Target, the ribonuclease P protein component from a candidate division KSB1 bacterium: MHSAKLYSLKAGERLRGRKEFDELFQKGKRLTGKFVVIYYLPNNKRKVGFTVSKHYRRAVDRNRIKRLLREVYRQNKTLFKGRFIFFAKYSKPLPQYSQILADVLTLGQQIENH

Starting antibody Fv, numbered sequentially along each chain: VH: EVQLQESGPSLVKPSQTLSLTCSVTGDSVSTGYWSWIRKFPGNKLEYMGYIGGSGNTYYHPSLKSRISITRDTSKNQHYLQLSSVTTEDTATYYCANFNPEYWGEGTLVTVSA VL: DIVLTQSPATLSVTPGDSVSLSCRASQSIDNQLHWYQQKSHESPRLLIKYATQLQSGIPSRFSGSGSGTDFTLSINSVETEDFGMYFCQQLVSLLRTFGGGTKLEIK

In silico complex, binder last:
Amino acid sequence: MHSAKLYSLKAGERLRGRKEFDELFQKGKRLTGKFVVIYYLPNNKRKVGFTVSKHYRRAVDRNRIKRLLREVYRQNKTLFKGRFIFFAKYSKPLPQYSQILADVLTLGQQIENH
Amino acid sequence: EVQLQESGPSLVKPSQTLSLTCSVTGDSVSTGYWSWIRKFPGNKLEYMGYIGGSGNTYYHPSLKSRISITRDTSKNQHYLQLSSVTTEDTATYYCANFNPEYWGEGTLVTVSA
Amino acid sequence: DIVLTQSPATLSVTPGDSVSLSCRASQSIDNQLHWYQQKSHESPRLLIKYATQLQSGIPSRFSGSGSGTDFTLSINSVETEDFGMYFCQQLVSLLRTFGGGTKLEIK
Repeated sequence: MHSAKLYSLKAGERLRGRKEFDELFQKGKRLTGKFVVIYYLPNNKRKVGFTVSKHYRRAVDRNRIKRLLREVYRQNKTLFKGRFIFFAKYSKPLPQYSQILADVLTLGQQIENH
Repeated sequence: EVQLQESGPSLVKPSQTLSLTCSVTGDSVSTGYWSWIRKFPGNKLEYMGYIGGSGNTYYHPSLKSRISITRDTSKNQHYLQLSSVTTEDTATYYCANFNPEYWGEGTLVTVSA
Repeated sequence: DIVLTQSPATLSVTPGDSVSLSCRASQSIDNQLHWYQQKSHESPRLLIKYATQLQSGIPSRFSGSGSGTDFTLSINSVETEDFGMYFCQQLVSLLRTFGGGTKLEIK
């Protein structure tokens, strides 16, 4: 089948609602890069959420950065088993795809995967 | 323990394609990112590029027209091809993981007529 | 691209001396820098992660400092096994470029 299907982001794989996000923010291990912070808890099922700093005031900028985070995760799902929040820190100028990717790859190598 | 081993010819003629194999044990090339790095005479290191578990690649801009990194997950190997080589491509070639923390032993490739 | 400039290019010292090696980035990379050692006929070895974190198994005479654009690798009381090449590497861009290296050699 298509490799794209192997690396798709399914609706059941998304964190939903404040409760799921808050659990990870409060209890998750925190790994910090220059542009991205990853919060992580082990789990047999994948669950992922994408957030950005509230200092990004324009919705178009927030949505663009969230889209970059989702694409980086989608292409690299094999590094990420469990529950994750990918948070983009405020950056001026806006972070580029390559900057987000570099952080995610570097931080992903620090996560204990089985 | 992750171990990497380079293999391939040590001598390549100008204008030919340099082809190297990296064999990986202790980890899977289907996960994470796997890199090629070279050290020139004079001790300069160049991060040439890498391939991810999904098959996506990233290459040094100066090499983009000549480099190809591929993998075979059934053999747990990844490969470097560098086309149209010149004597300036003479270097010790290493395969490594992404960081990198784990490096192969390195293989000297000389480009000479 | 982010350029890393290492200085000096060569540092000649006697065992027992304490030394500092410099790496300067062309733009801020926060703490996103690694240090490597490469001895003759060996592959590079990771020494310091994220500017200041000593890698497991590396002697405590090695330390790293700095952030932003200016970084230092320090070796307190150089031992004969420490001679070789030292490289810094930035982690901010996908290129993950290395500095030009500093050769630590016996005086």

All structures and binding outcomes described here were computed, not measured.

## Design 1

Light Asn31Lys/Ser93Asp was introduced, and the predicted outcome for binding was an improvement. Light position 31 in CDR-L1 had no stable target contact before or after, and light position 93 in CDR-L3 only grazed target Ala102 with either side chain. Nearby light Leu94 lost its contact with target Ser98. These contacts did not explain the gain. Both substitutions were carried forward in the new parent.

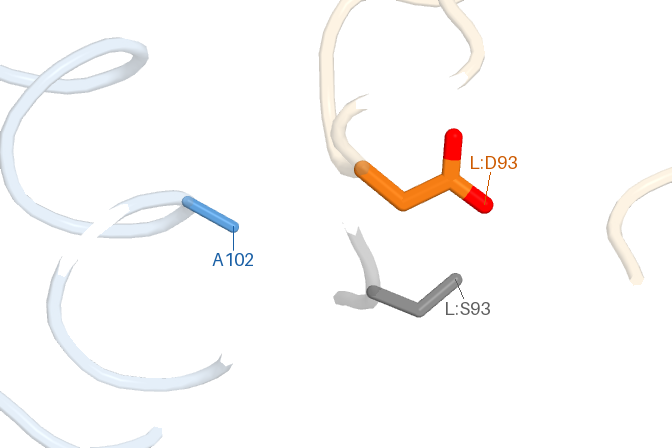
Light Ser93Asp beside target Ala102, with the old side chain gray, the new one orange and target residues blue. The close-ups each come from a single predicted structure, whose polar contacts are dashed; only those that persist from model to model count as bonds in the text.

## Design 2

Upon heavy Tyr33Phe/Gly53Arg/Phe98His, the complex was predicted to form far less readily, and the antibody could not be placed reliably. In the parent, heavy Tyr33 in CDR-H1 hydrogen-bonded to target Asn76 and lay against Leu79 and Leu105. Phenylalanine lacks the hydroxyl for that bond. Arginine added bulk where heavy Gly53 skimmed target Tyr7, and histidine put a more polar ring where heavy Phe98 met target Leu105 and Gln109. Any of these could have contributed, and the parent was kept.

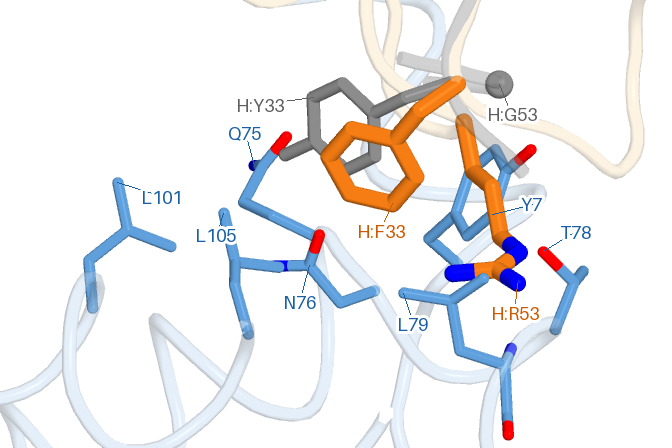
Heavy Tyr33Phe/Gly53Arg laid onto the parent's pose, with target Tyr7, Asn76, Leu79 and Leu105.

## Design 3

Heavy Gly53Met/light Asp93Ser was predicted to give a much worse binder, with no dependable binding arrangement. Heavy Gly53 in CDR-H2 had lightly touched target Tyr7, and there may have been little room for methionine. The light substitution undid part of design 1 beside target Ala102, so the loss could not be assigned to either chain.

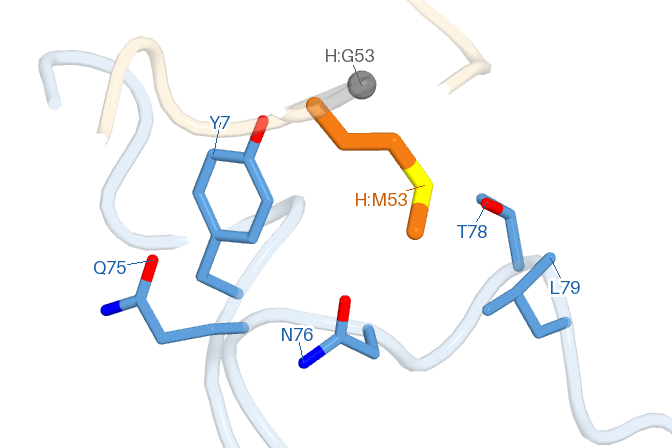
Heavy Gly53Met near target Tyr7, Asn76 and Thr78.

## Design 4

Following heavy Tyr33Arg/light Leu94Ile, predicted binding was greatly reduced, and the position of the antibody became uncertain. Arginine can donate hydrogen bonds, but it replaced an aromatic ring with a charge beside hydrophobic target Leu79 and Leu105. Light Leu94 had rested against target Leu101 and Ala102, where isoleucine, branched closer to the backbone, may have fitted differently.

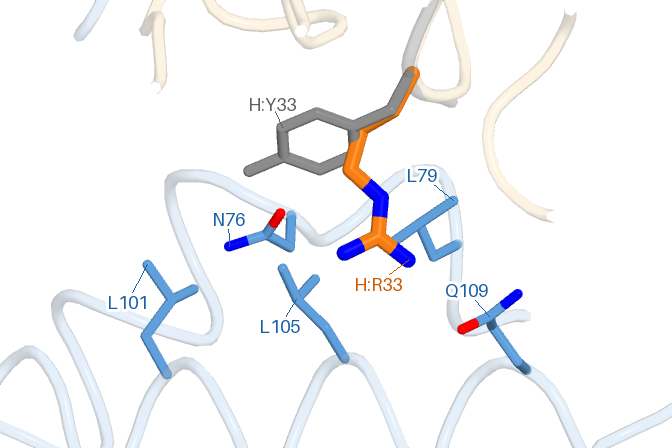
Heavy Tyr33Arg laid onto the parent's pose, with target Asn76, Leu79 and Leu105.

## Design 5

The complex with the antibody bearing heavy Thr31Asn/Tyr33Phe was predicted to be far looser than with the parent, and no reliable geometry emerged. Heavy Thr31 had only brushed target Thr78. As in design 2, phenylalanine kept the ring at heavy position 33 but could not hydrogen-bond to target Asn76. That made the missing hydroxyl a plausible cause, though it was not tested alone.

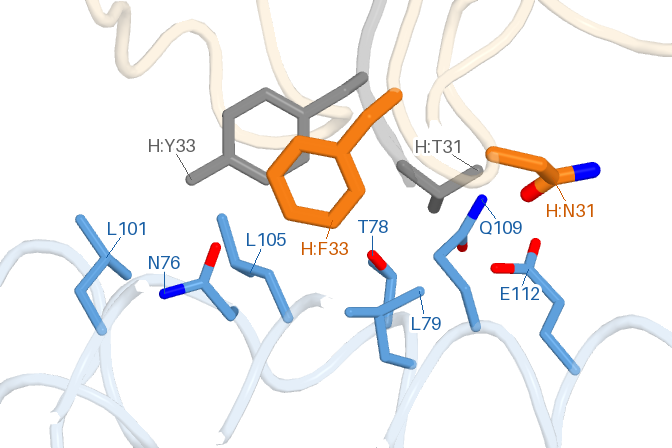
Heavy Thr31Asn/Tyr33Phe near target Asn76, Thr78, Leu79 and Leu105.

## Design 6

Heavy Asn56Ser/light Gln32Asn/Arg96Asn was introduced, and the predicted outcome was a steep decline in binding, without a trustworthy model of the complex. Heavy Asn56 had only grazed target Gln75, and neither light residue had a stable contact in the parent, so the contacts explained little. Light Arg96 had hydrogen-bonded to target Thr106 in the starting design, however, and the shorter asparagine may have been unable to reach it.

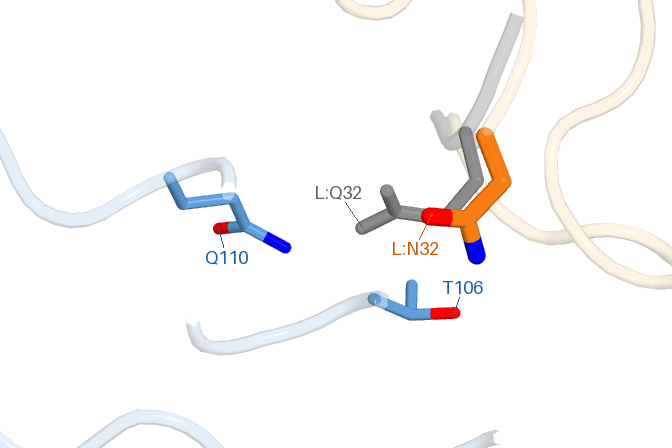
Light Gln32Asn laid onto the parent's pose, with target Thr106 and Gln110.

## Design 7

Upon heavy Gly53Asp/light Leu94Ile, the complex was predicted to form much less readily, with no convincing placement. Aspartate followed arginine and methionine at heavy position 53, near target Tyr7. Poor results with positive, neutral and negative side chains suggested a need for glycine's small size or flexibility. Each had come with other substitutions, here one that again reshaped the light-chain contact with target Leu101 and Ala102.

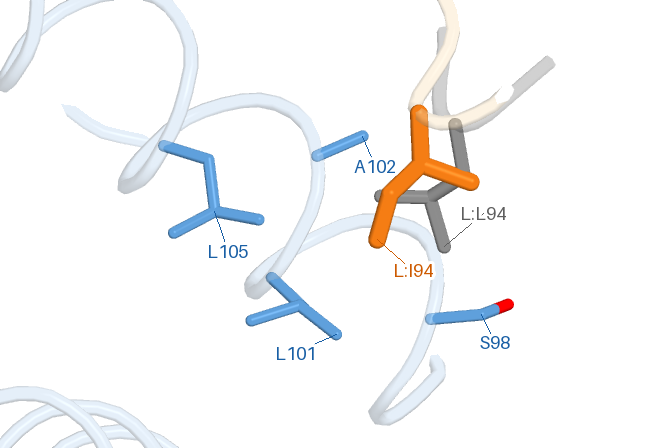
Light Leu94Ile laid onto the parent's pose, with target Ser98, Leu101, Ala102 and Leu105.

## Design 8

Heavy Gly32Arg/Phe98Val was predicted to give a better binder. Heavy Gly32 had made no stable contact, whereas arginine just reached target Gln109 and Glu112, whose negative charge may have suited it. In CDR-H3, heavy Val98 kept the contact with target Gln109 but lost the one with Leu105.

Elsewhere, heavy Asn99 gained packing against target Thr106 and a hydrogen bond to its backbone, and light Tyr50 gained contact with target Leu107. These additions may have outweighed the lost ring. Both substitutions passed into the new parent.

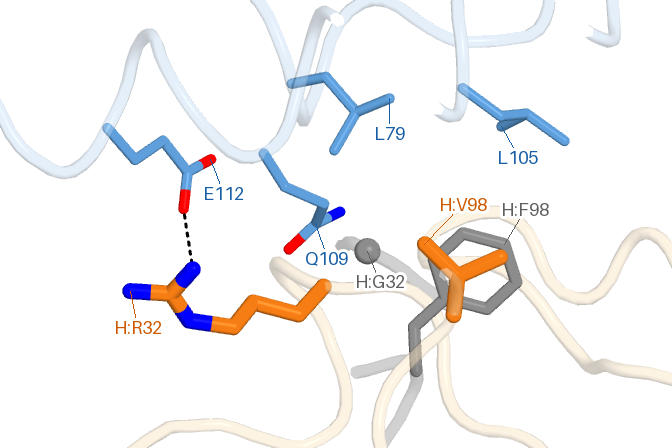
Heavy Gly32Arg/Phe98Val near target Leu105, Gln109 and Glu112.

## Design 9

Following heavy Tyr50Phe/light Leu91Glu, predicted binding was sharply reduced, and the antibody had no well-defined position. In the parent, heavy Tyr50 lay against target Leu105 and light Leu91 against target Thr106. The first substitution removed only a hydroxyl. The second put a carboxylate at a packed site, where shedding its water would probably have been costly.

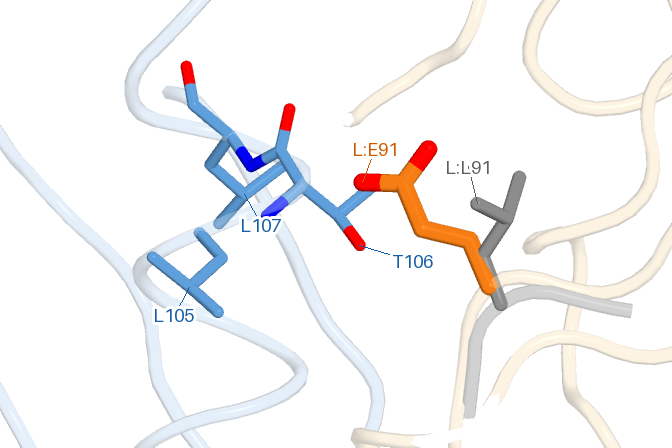
Light Leu91Glu laid onto the parent's pose, with target Leu105, Thr106 and Leu107.

## Design 10

The complex with the antibody bearing heavy Val29Ile/light Asp93Ser was predicted to be looser than with the parent. Heavy position 29 had no stable target contact with either side chain, and light position 93 still only skimmed target Ala102. The contacts did not account for the decline, and light Asp93 was retained.

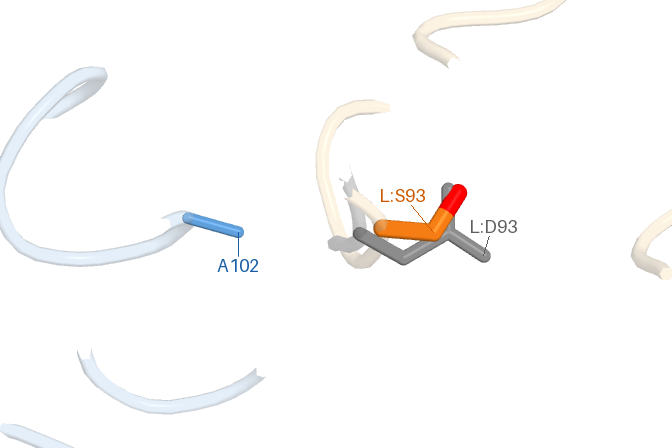
Light Asp93Ser beside target Ala102.

## Design 11

Light Gln53His/Val92Pro/Leu94Gly was introduced, and the predicted outcome was a large decline in binding, with no reliable docking arrangement. Light Gln53 had no stable contact, but light Val92 had leaned on target Lys34, and light Leu94 had covered target Ser98, Leu101 and Ala102. Glycine removed that hydrophobic cover, while proline may have distorted CDR-L3.

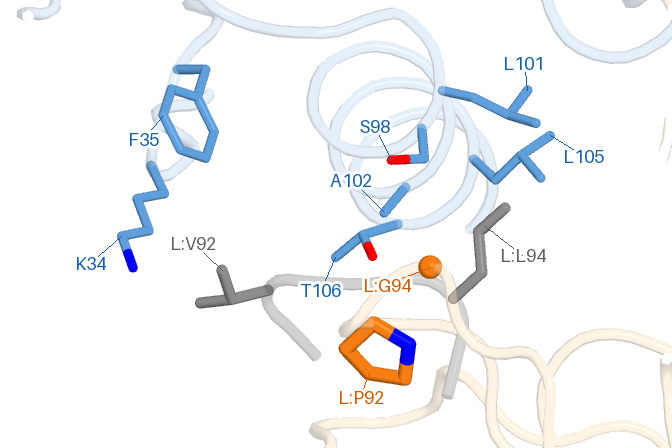
Light Val92Pro/Leu94Gly near target Lys34, Ser98, Leu101 and Ala102.

## Design 12

Upon heavy Asn99Gly/light Tyr50Phe/Leu94Tyr, the complex was predicted to form far less readily, and its geometry was unresolved. Heavy Asn99 and light Tyr50 in CDR-L2 had both hydrogen-bonded to the backbone of target Thr106, and the tyrosine also to target Gln110. Glycine and phenylalanine lack those polar side-chain groups. Tyrosine at light position 94 may also have been too bulky beside target Leu101 and Ala102.

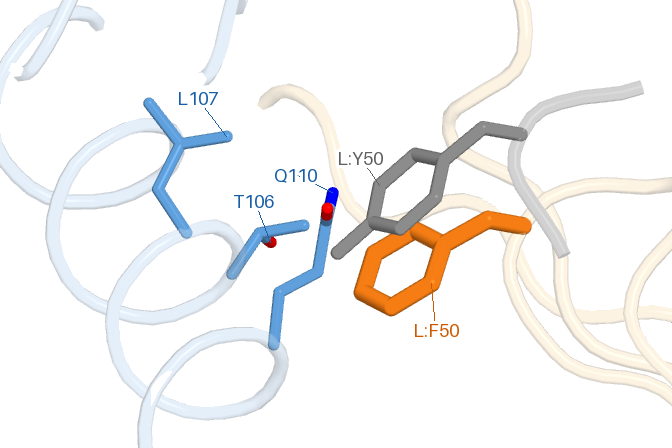
Light Tyr50Phe near target Thr106, Leu107 and Gln110.

## Design 13

Heavy Tyr33Trp/light Leu94Phe was predicted to give a much worse binder. Tryptophan kept the hydrogen bond to target Asn76 and the packing against Leu79 and Leu105, and also reached Leu101. Light Phe94, however, lost target Leu101 and only brushed Ser98 and Ala102.

Heavy Ser54 gained a backbone hydrogen bond to target Tyr7, and heavy Tyr58 met target Leu101. Meanwhile, heavy Asn99 lost its hold on target Thr106, and light Asp30 its packing against target Lys34. The larger rings may have shifted the antibody, trading valuable contacts for less useful ones.

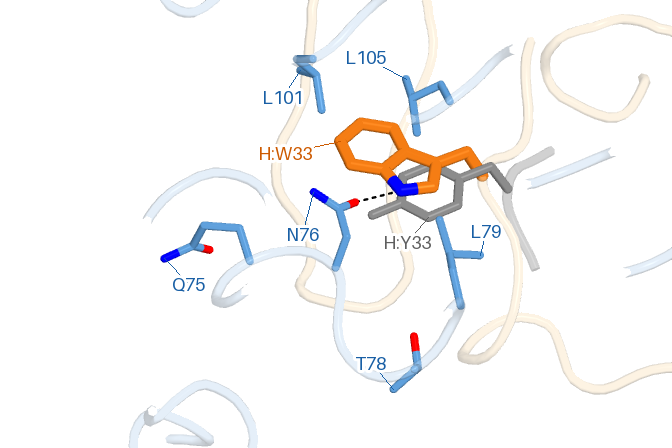
Heavy Tyr33Trp near target Asn76, Leu79, Leu101 and Leu105.

## Design 14

Following heavy Ser30Ile/light Gln32Glu, predicted binding was greatly reduced, with no credible placement. Heavy Ser30 had only grazed target Thr78. In this parent, light Gln32 hydrogen-bonded to the backbone of target Thr32 and lay against Gly33. Glutamate has a similar shape but lacks the amide donor, and its charge may have been unwelcome near target Asp103.

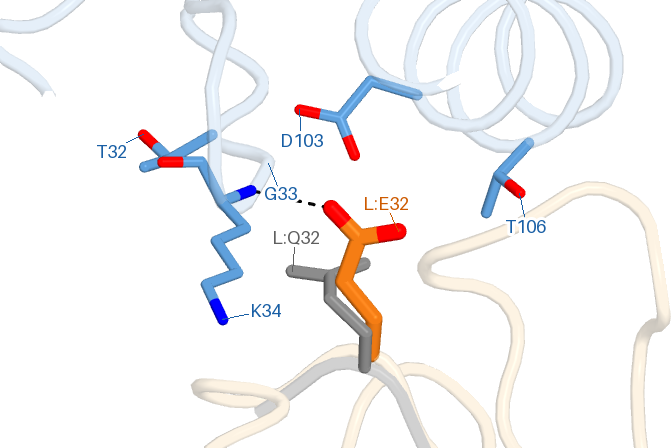
Light Gln32Glu near target Thr32, Gly33, Lys34 and Asp103.

## Design 15

The complex with the antibody bearing heavy Asn99Trp/light Leu94Ile was predicted to be much looser than with the parent, and could not be modelled with confidence. Heavy Asn99 had fitted against target Thr106 and Gln109, hydrogen-bonding to the Thr106 backbone. Neither tryptophan nor the earlier glycine was likely to reproduce that compact polar fit. Light Leu94Ile had also appeared in designs 4 and 7, so it could equally have been responsible.

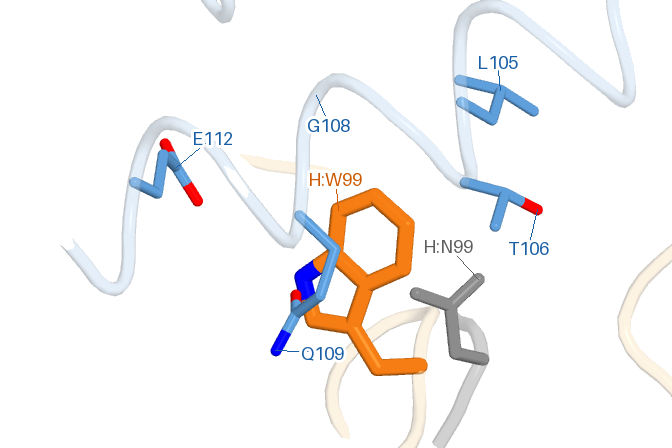
Heavy Asn99Trp near target Leu105, Thr106, Gln109 and Glu112.

## Design 16

Heavy Gly53Ser/Val98Arg/Tyr102His was introduced, and the predicted outcome was a marked decline in binding, with the antibody's position left uncertain. Heavy Gly53 had skimmed target Tyr7 and Thr78, and heavy Tyr102 had no stable contact. Replacing heavy Val98, which touched target Gln109, with arginine brought a charge near hydrophobic target Leu105. Together with the earlier histidine, this hinted that the site preferred a nonpolar side chain.

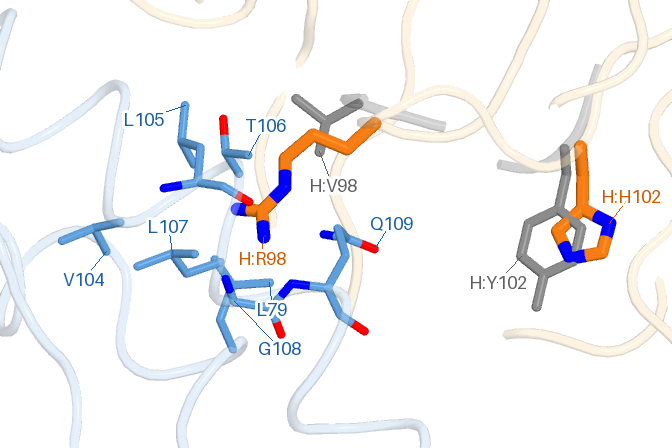
Heavy Val98Arg/Tyr102His laid onto the parent's pose, with target Leu79, Leu105 and Gln109.

## Design 17

Upon heavy Glu101Gln/light Arg96Leu, the complex was predicted to form far less readily, and no dependable arrangement was found. Heavy Glu101 had only lightly touched target Gln109. Light Arg96 had hydrogen-bonded to target Thr106, which a leucine side chain cannot do. As with asparagine in design 6, the loss of a long hydrogen-bond donor may have mattered.

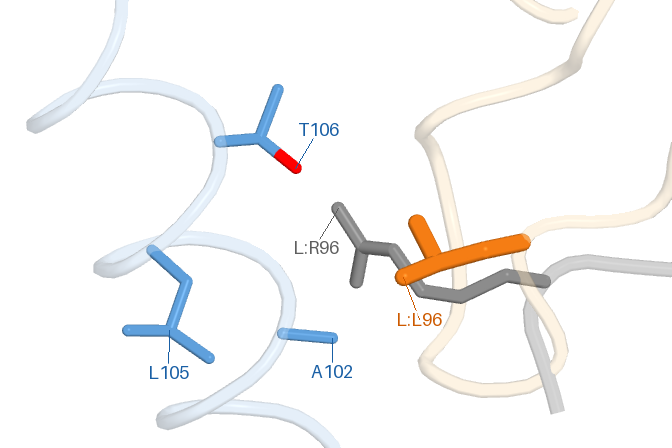
Light Arg96Leu near target Ala102, Leu105 and Thr106.

## Design 18

Heavy Val98Phe/Pro100Ser/light Ile29Val was predicted to give a much better binder. The restored heavy Phe98 lay against target Leu105, Thr106 and Gln109, where valine had reached only Gln109. Heavy position 100 and light position 29 had no stable contacts before or after, but could have altered their loops.

Light Asp30 lost its salt bridge to target Lys34, light Gln32 its packing against target Gly33, and light Tyr50 its hydrogen bond to the target Thr106 backbone. The ring's broader coverage plausibly outweighed these losses, though its effect was not isolated. All three substitutions were kept.

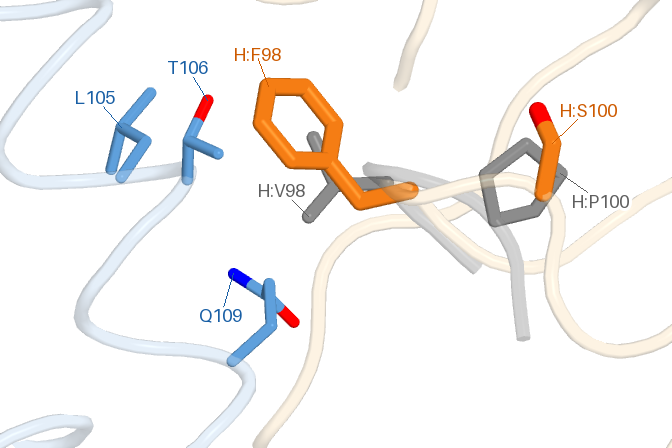
Heavy Val98Phe/Pro100Ser near target Leu105, Thr106 and Gln109.

## Resulting antibody

Design 18 was the best overall, with a confidently modelled interface and predicted binding far better than at the start. It differed from the starting antibody by heavy Gly32Arg/Pro100Ser and light Ile29Val/Asn31Lys/Ser93Asp.

Its sequence was: VH: EVQLQESGPSLVKPSQTLSLTCSVTGDSVSTRYWSWIRKFPGNKLEYMGYIGGSGNTYYHPSLKSRISITRDTSKNQHYLQLSSVTTEDTATYYCANFNSEYWGEGTLVTVSA VL: DIVLTQSPATLSVTPGDSVSLSCRASQSVDKQLHWYQQKSHESPRLLIKYATQLQSGIPSRFSGSGSGTDFTLSINSVETEDFGMYFCQQLVDLLRTFGGGTKLEIK

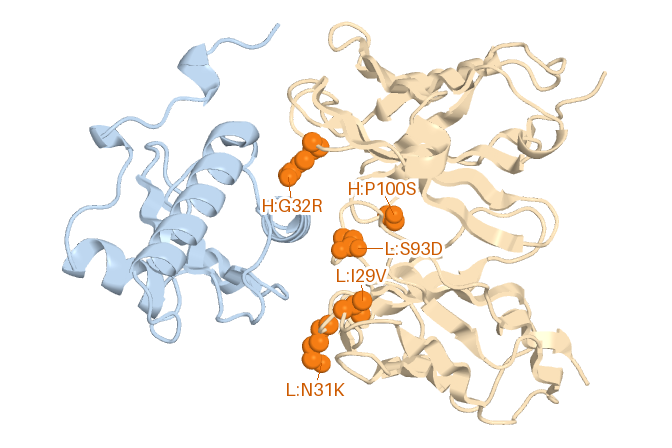
The whole final complex, with the target pale blue, the antibody pale orange and side chains that differ from the start as orange spheres.

## What the predictions favored

The predictions favored nonpolar cover along the target helix from Ser98 to Gln110. Heavy Phe98 supplied a ring over target Leu105, Thr106 and Gln109, light Leu91 met target Thr106, and light Leu94 fitted against target Ser98, Leu101 and Ala102. Heavy Tyr33 combined a ring against target Leu79 and Leu105 with a hydrogen bond to Asn76.

They also favored polar side chains of the right reach around that core: heavy Asn99 and light Arg96 for target Thr106, light Tyr50 for target Gln110, and heavy Arg32 for the backbone of target Ile111. At the edge, light Asp30 and Val92 lay against target Lys34, to which light Ser28 made a backbone hydrogen bond.

Designs fared poorly in the predictions when they replaced heavy Tyr33, heavy Gly53 or light Leu94, removed hydrogen-bonding groups facing target Thr106 and Gln110, or put a charge at heavy position 98 or light positions 32 and 91. Every design combined substitutions, so these preferences remained inferences about the individual positions.